The target was a thioredoxin-family protein from Maribellus, and the sequence shown may be only one domain of it: MIVAKNEIVSAKLENLQNKYLLEILDNSFQFNPEMRLSTVYEDTLSFIDILSKEPKLIFYFSGLTCESCVQSELLRLKGKSKDIDSDNIILLVAYENIRSLFLMCRSNEVNYPAYIILEDSFGLNADAQHLPYYFVADDYLWMKDFFAIDQNTPEITDKYLEIIFSKYFQ
The starting binder was a nanobody of 118 residues: EVQLVESGGGLVQAGGSLRLSCAASGSLSSIGALRWYRQAPGKQRELVASINSRGITAYVDSVKGRFTISRDNAENTLYLQMNSLKPEDTAVYYCWDPAQARPTGKYWGQGTQVTVSS

Predicted structure:
């Protein structure tokens, strides 16, 4: 029906407008180097400890992110990163406990370094909306190339990853 | 994936010195923090020292002032200079990168034995 198609297009436009605003608001962020993280092996470390002079692509999500959204994005990331050293990609997850991180990683066959954030979040505007996102970081601690993930436009996420891999990892 | 190989251990008298090395198979510039751990017979493995990509170090209290961790990104090598060694420092020493903690497995190398005789 024409009305149903117009509602779908309008919803996609609103999501893209929100994404555009988030990418303006959240892209100028300086990380706390001492943000506490934990591995699945219960080692505690600081955010600066997972960063290096060379950039890392970080995929962030939380326990409030829809599970199917996380699963779809992990599949996309695996498909797009086949030729990329997996040490360049980090999963950073705001889960309540280490066991939840371990189970998520096993069920999705995750083969990237993965950490739980021991604080609530980075405090970004995207965090208030419980959105998953990508960004690039190195030990200079400034956010680069922030990307709010919109599950309704996966082709844009594909292009983002292609650009990031070409820009930083080839 | 960067692999780490420990060396430089040996037998030394109390009060002596040793320098441990941890050679990386790739560039240290892509690695964040690096850590030295040790494990004495019948004991749990314990953190000894840590250095991050900015060169900031941390030590367990029992080795402060005696041990110095350093990294040489040009040589792709992590070092642990151990001075004023005590019999309590006797252990197998391991280097490890906790920032590459993959859910598929934790890999420890062979380590290097340090034995301090009285």
């Amino acid at each position: 029906m024409i009305v149903a198609k117009n509602e779908i297009v309008s919803a996609k436009l609103e999501n893209l407008q929100n994404k555009y605003l988030l990418e303006i608001l959240d892209n100028s962020f300086q990380f706390n180097p001492e943000m506490r993280l934990s591995t699945v092996y219960e080692d505690t470390l600081s955010f600066i400890d997972i960063l290096s002079k060379e950039p890392k692509l970080i995929f962030y999500f939380s326990g409030l992110t829809c599970e199917s959204c996380v699963q779809s994005e992990l599949l996309r990331l695996k498909g797009k990163s086949k030729d990329i050293d997996s040490d360049n990609i980090i999963l950073l997850v705001a889960y309540e406990n280490i066991r939840s991180l371990f189970l998520m990683c096993r069920s999705n066959e995750v083969n990237y370094p993965a950490y739980i954030i021991l604080e609530d979040s980075f405090g970004l505007n995207a965090d208030a909306q419980h959105l998953p996102y990508y960004f690039v970081a190195d030990d200079y601690l400034w956010m680069k190339d922030f990307f709010a993930i919109d599950q309704n436009t996966p082709e844009i996420t594909d292009k983002y990853l292609e650009i990031i891999f070409s820009k930083y990892f080839q | 994936e960067v692999q780490l190989v420990e060396s430089g251990g040996g037998l030394v008298q109390a009060g002596g010195s040793l320098r441990l090395s941890c050679a990386a198979s790739g560039s240290l510039s892509s690695i964040g923090a690096l850590r030295w751990y040790r494990q004495a017979p019948g004991k749990q493995r314990e953190l000894v020292a840590s250095i991050n990509s900015r060169g900031i170090t941390a030590y367990v209290d029992s080795v402060k002032g005696r041990f110095t961790i350093s990294r040489d990104n040009a040589e792709n090598t992590l070092y642990l200079q151990m001075n004023s060694l005590k019999p309590e420092d006797t252990a197998v020493y391991y280097c490890w990168d906790p920032a590459q903690a993959r859910p598929t497995g934790k890999y420890w190398g062979q380590g290097t034995q340090v034995t301090v005789s009285s």

Both chains are numbered sequentially as shown, so the nanobody numbers do not follow an antibody scheme. Every structure and every outcome described here was computed, and none has been tested at the bench.

The site on the target combined strand residues (T39, D43, T44, K56, A114, Y115), a helical stretch (I48, D49, I50) and loops that included Y41, S52, E54, N111 and D139. It was rich in acidic side chains, with apolar patches around V40, I50 and C105. The binder met it with all three CDRs. In CDR1, the backbones of S29 and A33 paired with the target's backbone, and the side chain of R35 hydrogen-bonded to the backbone of T44. In CDR2, S53 and R54 met D139. In CDR3, R102 formed a salt bridge with the target's D87, K106 formed another with D43, and A99, A101 and P103 packed on the surface.

The first mutant carried S29K and A33R in CDR1 and A101F in CDR3. It was flagged as probably far looser than the parent sequence, which stayed in use. In the parent, the backbones of S29, A33 and A101 all bonded to the target's backbone, while A33 packed on D49 and A101 on T39. The mutant had no reliable predicted placement, so its new contacts could not be read. Crowding is a reasonable inference where large side chains replaced the two alanines, but the three mutations were not separated.

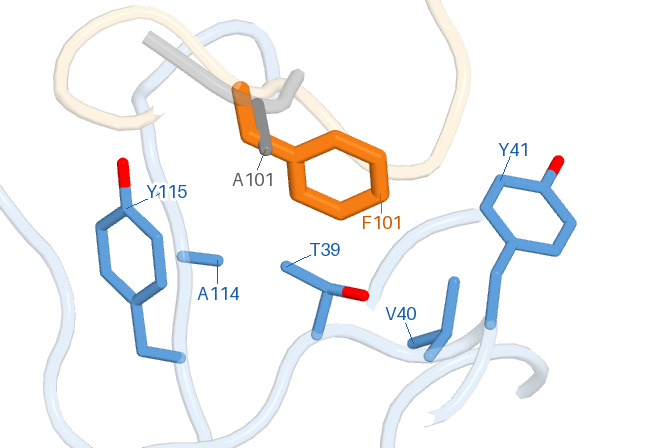
A101F in close-up, with the old side chain in gray, the new one in orange and the target's T39, V40, Y41, A114 and Y115 in blue. Only one of the repeated predictions is pictured each time, with dashes for its possible hydrogen bonds; the text follows the consensus of the predictions, so the two can differ.

The second mutant combined S30Q in CDR1 with S53G in CDR2. The pair probably impaired binding severely, and the parent sequence was kept. S30 had bonded through its backbone to the target's S52 and K56 and had packed on E54; Q30 kept only the packing. S53 had hydrogen-bonded to D139, whereas G53 made no lasting contact. Nearby, S29 lost its backbone pairing with E54. Glycine has no side chain with which to replace the serine's bond, which may account for part of the loss.

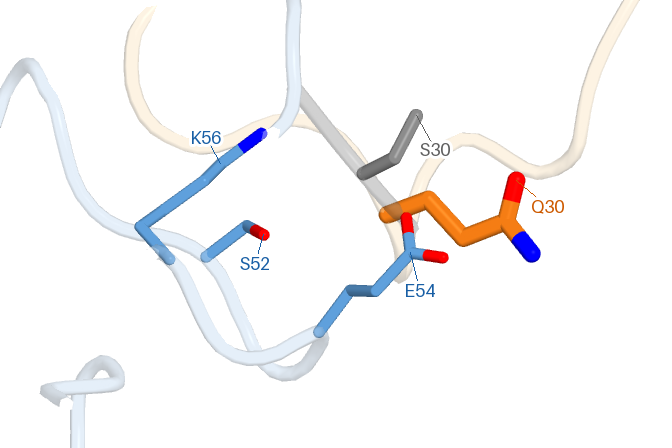
S30Q in close-up, with the target's S52, E54 and K56.

Next came I31M in CDR1 with R54I in CDR2. The predicted binding call was a gain, and this mutant became the new parent sequence. R54 had packed on the target's D139 and hydrogen-bonded to its backbone; I54 gave up that bond but packed on both I48 and D139. M31 grazed L51 and S52, where I31 had grazed S52 alone. S53 also began to pack on S52, and the backbone of A101 gained a bond to Y115. An apolar side chain beside I48 is a plausible source of the benefit, though I31M may have contributed.

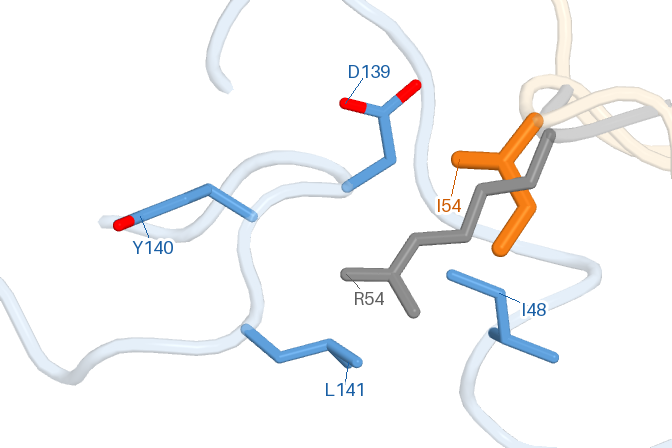
R54I in close-up, with the target's I48, D139, Y140 and L141.

On this new parent, S53G was paired with T104P in CDR3. With both applied, binding was presumably much reduced, and the parent sequence was unchanged. The S53 side chain had bonded to D139 and to the backbone of L51 while packing on S52; T104 had bonded to N111 and packed on it. The mutant's placement was too uncertain for its contacts to be described. Both replacements lacked the hydroxyl of the original residue, so lost hydrogen bonding is a likely contributor.

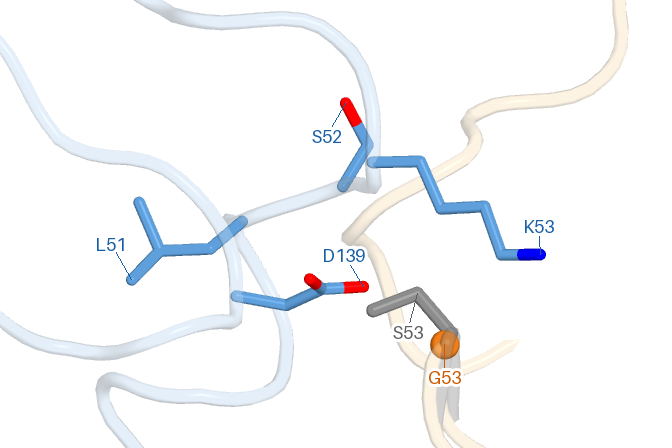
S53G in close-up, laid onto the earlier design's pose, with the target's L51, S52, K53 and D139.

Another mutant carried G32I in CDR1 with T104S and K106Y in CDR3. What happened to predicted binding was that it went down sharply, and the parent sequence remained. G32 had lain lightly against the target's D49, L51 and S52. T104 had held N111, and K106 had packed on Y41, bonded to it through its backbone and formed a salt bridge with D43. No dependable pose emerged to show what replaced these contacts. The bulk of isoleucine in place of glycine may have disturbed the close approach at position 32, but the other two mutations could also have mattered.

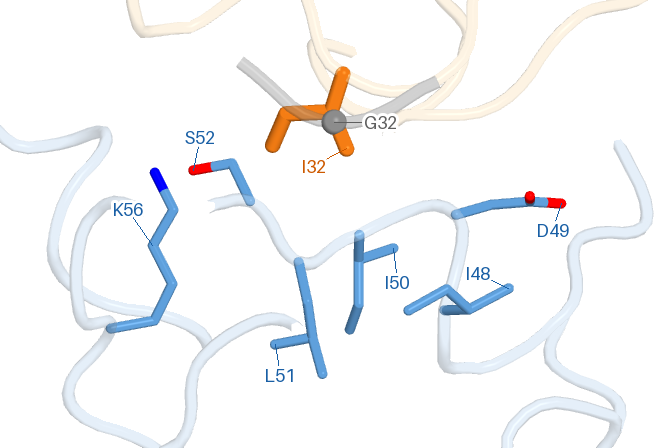
G32I in close-up, with the target's I48, D49, I50, L51, S52 and K56.

G32I was then tried with A101G. Predicted affinity went down by a large margin, and the parent sequence stood. A101 had packed on the target's T39, Y41 and Y115, while its backbone bonded to A114 and Y115. Again the predicted placement was too doubtful to read. The inference is that isoleucine added bulk at one position while glycine removed packing at the other; the relative cost of each is unknown.

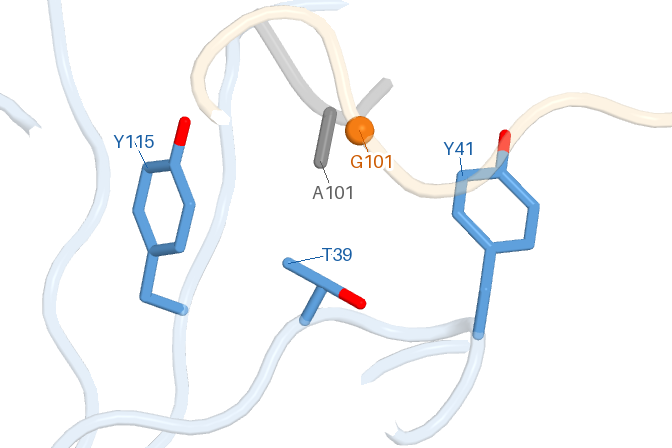
A101G in close-up, laid onto the earlier design's pose, with the target's T39, Y41 and Y115.

The following mutant joined S30A in CDR1 to A99S in CDR3. It was flagged as probably tighter than the parent sequence, which it replaced. A30 kept the packing on E54 and the backbone bond to K56 that S30 had made. S99 likewise kept the packing on I50 and the backbone bond to Y115. The only added contact was P103 packing on the target's V40. These contacts do not clearly explain the improvement, but they show that both small residues fitted the existing interface.

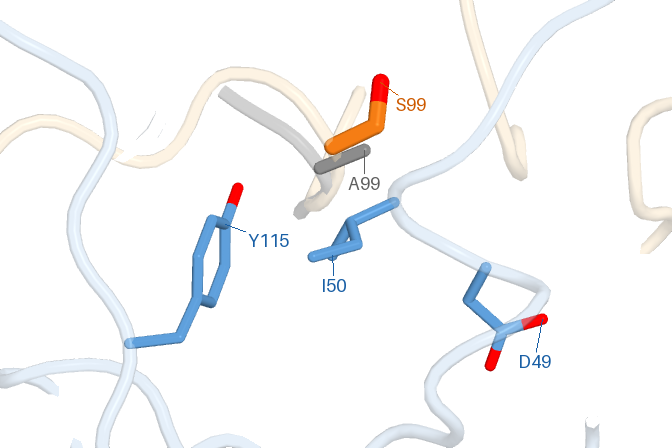
A99S in close-up, with the target's D49, I50 and Y115.

S29P, G32A and A101G were next combined. Together they probably impaired binding severely, and the parent sequence was retained. S29 had paired through its backbone with K53 and E54, and its side chain had bonded to E54. G32 lay lightly against D49, L51 and S52, and A101 packed on T39 and Y115. The mutant again lacked a trustworthy placement. Proline's backbone has less capacity for hydrogen bonding than serine's, which may have hurt at position 29, but no one mutation can be blamed.

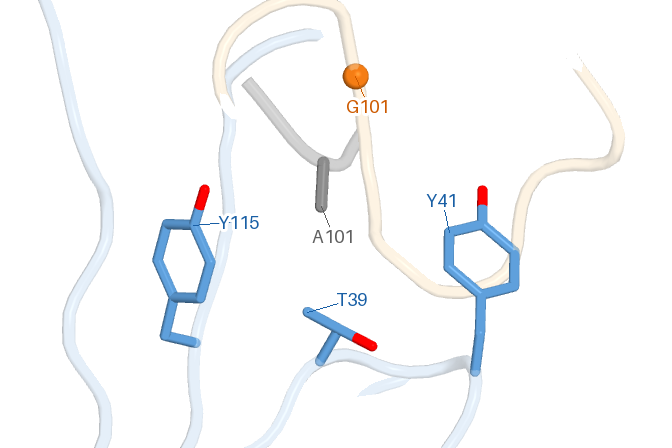
A101G in close-up, laid onto the earlier design's pose, with the target's T39, Y41 and Y115.

Another mutant paired R35G in CDR1 with S53Q in CDR2. The predicted binding call was a large loss, and the parent sequence did not change. R35 had reached the backbone of T44 with its side chain. S53 had bonded to D139 and to the backbone of L51, and had packed on S52 and D139. With no well-defined pose, the fate of these contacts was unclear. Glycine cannot supply the side-chain bond of arginine, so that loss is a reasonable partial explanation.

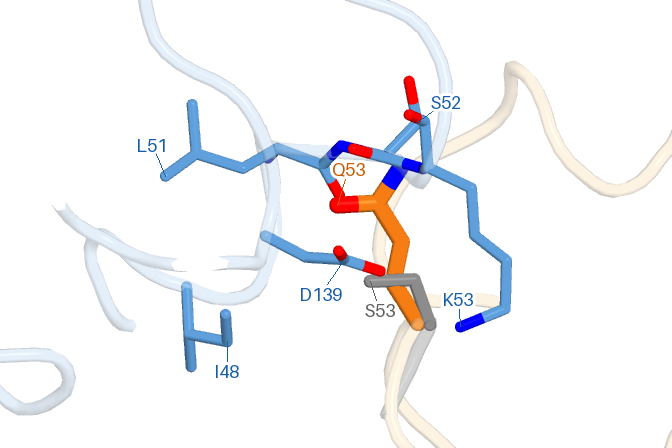
S53Q in close-up, laid onto the earlier design's pose, with the target's I48, L51, S52, K53 and D139.

R35I was then combined with P103L in CDR3. With both applied, binding was presumably much reduced, and the parent sequence was kept. I35 made no lasting contact in place of arginine's bond to T44. The binder's L103 still packed on V40 and C105, gained L101, F102 and A114 of the target, and lost V110. Elsewhere, S29 lost its pairing with K53, and S53 its packing on S52. The extra apolar contact apparently did not compensate for the polar contacts that disappeared.

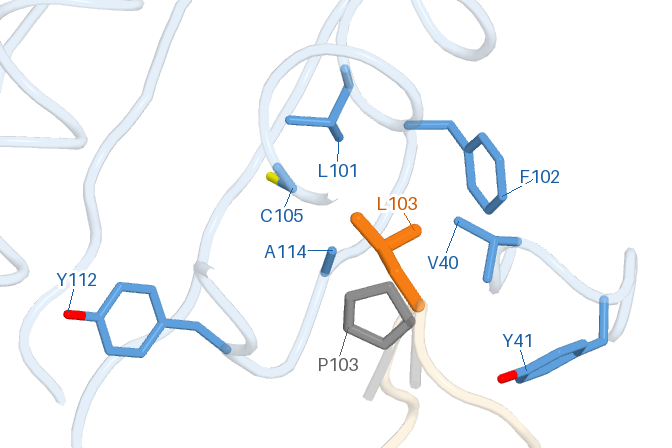
P103L in close-up, with the target's V40, Y41, L101, F102, C105, Y112 and A114.

The next mutant carried S29D in CDR1, I54R in CDR2 and Q100H in CDR3. What happened to predicted binding was that it went up, and this mutant became the parent sequence. D29 kept the backbone pairing with K53 and E54 and packed on both, although its charge lay close to the like charge of E54. R54 gave up I48 but formed a salt bridge with D139. H100 hydrogen-bonded to K56 and to the backbone of D87, and packed on P113 as well as D87. P98 lost its packing on L45. The new polar contacts of R54 and H100 plausibly outweighed the awkward charge at D29, but their shares were not isolated.

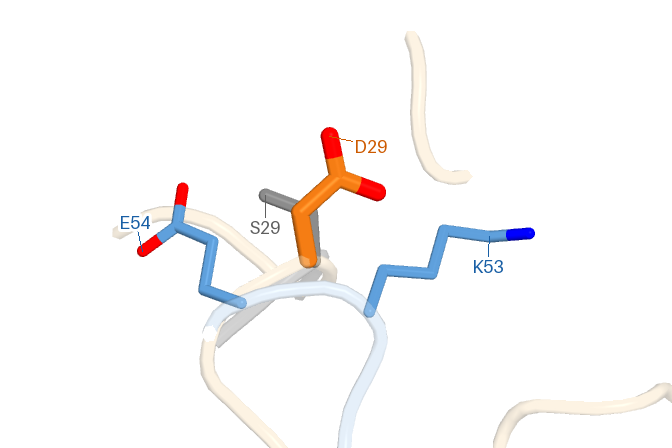
S29D in close-up, with the target's K53 and E54.

A30G was then paired with R102F in CDR3. Predicted affinity went down by a large margin, and the parent sequence remained. G30 kept the backbone bond to K56. The binder's R102 had formed a salt bridge with D87 and hydrogen bonds to S86, Y41 and the backbone of N111. F102 replaced all of these with packing on the target's V40, Y41, F102 and C105. A few contacts appeared elsewhere, including P98 on L45, while W96 lost its packing on D43. Phenylalanine carries no charge to pair with D87, a likely reason for much of the loss.

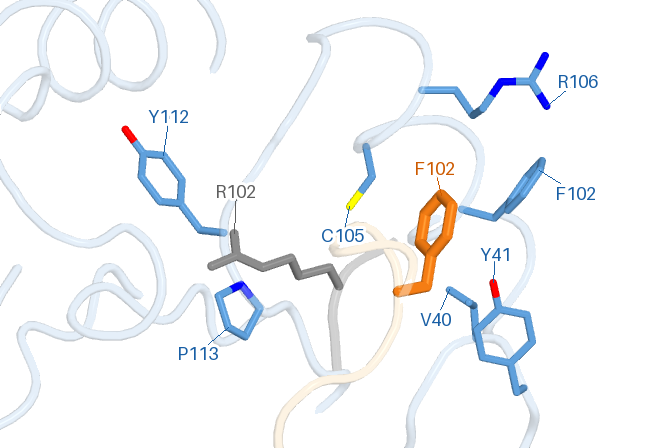
R102F in close-up, with the target's V40, Y41, F102, C105, R106, Y112 and P113.

One mutant combined S27P and R35K in CDR1 with S53L in CDR2. It was flagged as probably far looser than the parent sequence, which stayed in place. P27 lost even the faint touch S27 had made on E54. K35 merely grazed D49 and no longer bonded to T44. L53 still packed on S52 and D139 but lost both side-chain hydrogen bonds, and D29 drew away from E54. Leucine's apolar side chain could not replace the polar role of S53, which may explain part of the result.

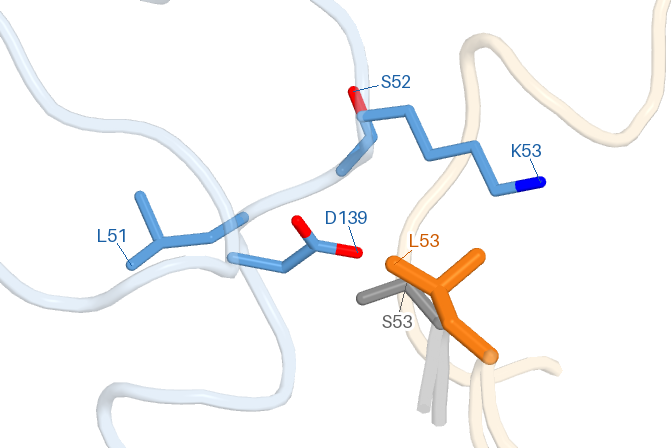
S53L in close-up, with the target's L51, S52, K53 and D139.

M31I in CDR1 was tried with K106D in CDR3. The pair probably made no difference to binding, and the parent sequence was not replaced. I31 touched only S52, losing the slight contact with L51. D106 still packed on Y41 but lost the backbone bond there and the salt bridge with D43, and P103 no longer packed on V110. An acidic residue near D43 would be expected to cost something, so the contacts do not explain the even result; one mutation may have offset the other.

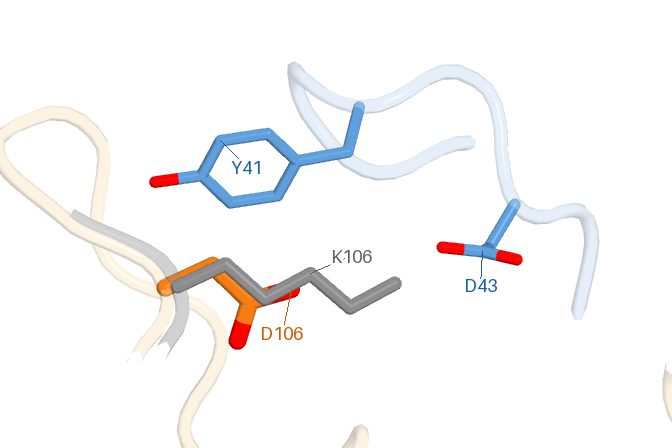
K106D in close-up, with the target's Y41 and D43.

M31Q and A33K in CDR1 were joined to S99I in CDR3. The predicted binding call was a large loss, and the parent sequence was retained. Q31 lightly touched L51, S52 and D87. K33 kept its backbone pairing and packing with D49 and added a salt bridge. I99, however, lost both the packing on I50 and the backbone bond to Y115, and S53 lost its contacts with L51 and S52. Isoleucine may have been too large where alanine and serine had fitted, leaving the gain at K33 insufficient.

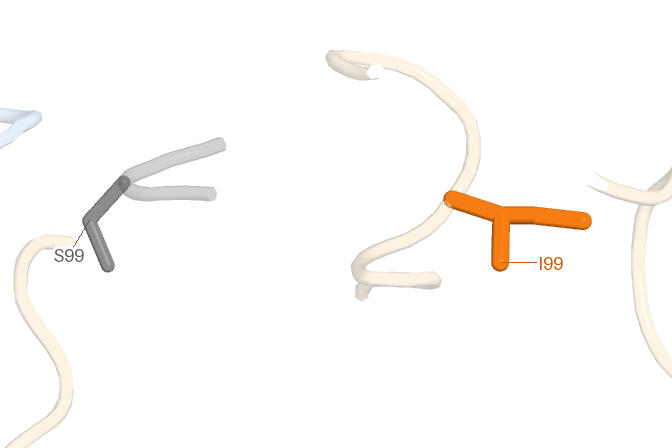
S99I in close-up, with the old binder laid onto the new pose and no target residue near enough to be drawn.

The best design overall was therefore the mutant that had introduced S29D, I54R and Q100H. Relative to the start it carried S29D, S30A, I31M, A99S and Q100H, with R54 restored, and it was predicted to bind far better: EVQLVESGGGLVQAGGSLRLSCAASGSLDAMGALRWYRQAPGKQRELVASINSRGITAYVDSVKGRFTISRDNAENTLYLQMNSLKPEDTAVYYCWDPSHARPTGKYWGQGTQVTVSS

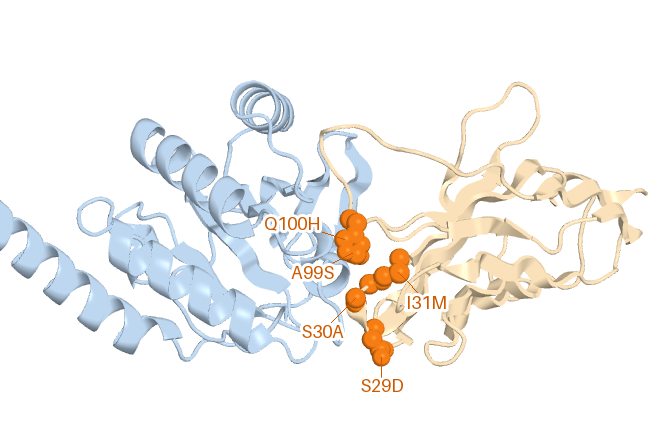
The whole final complex, with the target in pale blue, the binder in pale orange and the side chains that differ from the start as orange spheres.

For this target, the predictions favored a polar, partly basic binder surface set around small, closely fitted residues. At 102, arginine suited the acidic D87 and its neighbors, and phenylalanine did not appear to replace it. At 35, arginine's bond to the backbone of T44 seemed worth keeping, since glycine, isoleucine and lysine all appeared in weaker mutants. At 53, serine fitted the polar surroundings of L51 and D139 better than glycine, glutamine or leucine appeared to. T104 was also best left alone, on less certain evidence.

Small residues were favored at 32, 33, 99 and 101: glycine at 32, alanine at 33 and 101, and alanine or serine at 99. Position 101 seemed to tolerate neither phenylalanine nor glycine. P103 was best retained, as added apolar contact from leucine brought no overall benefit. Position 29 accepted aspartate in a successful combination, whereas lysine and proline appeared only in losing ones. Histidine at 100 was promising for its contacts with K56 and D87. Position 54 was more flexible, accepting isoleucine beside I48 or arginine beside D139, and 106 may be flexible too. Because every mutant changed more than one residue, these remain preferences rather than separate proofs. The main things to avoid were bulk in the tight CDR1 and CDR3 positions and the exchange of well-placed polar side chains for apolar ones.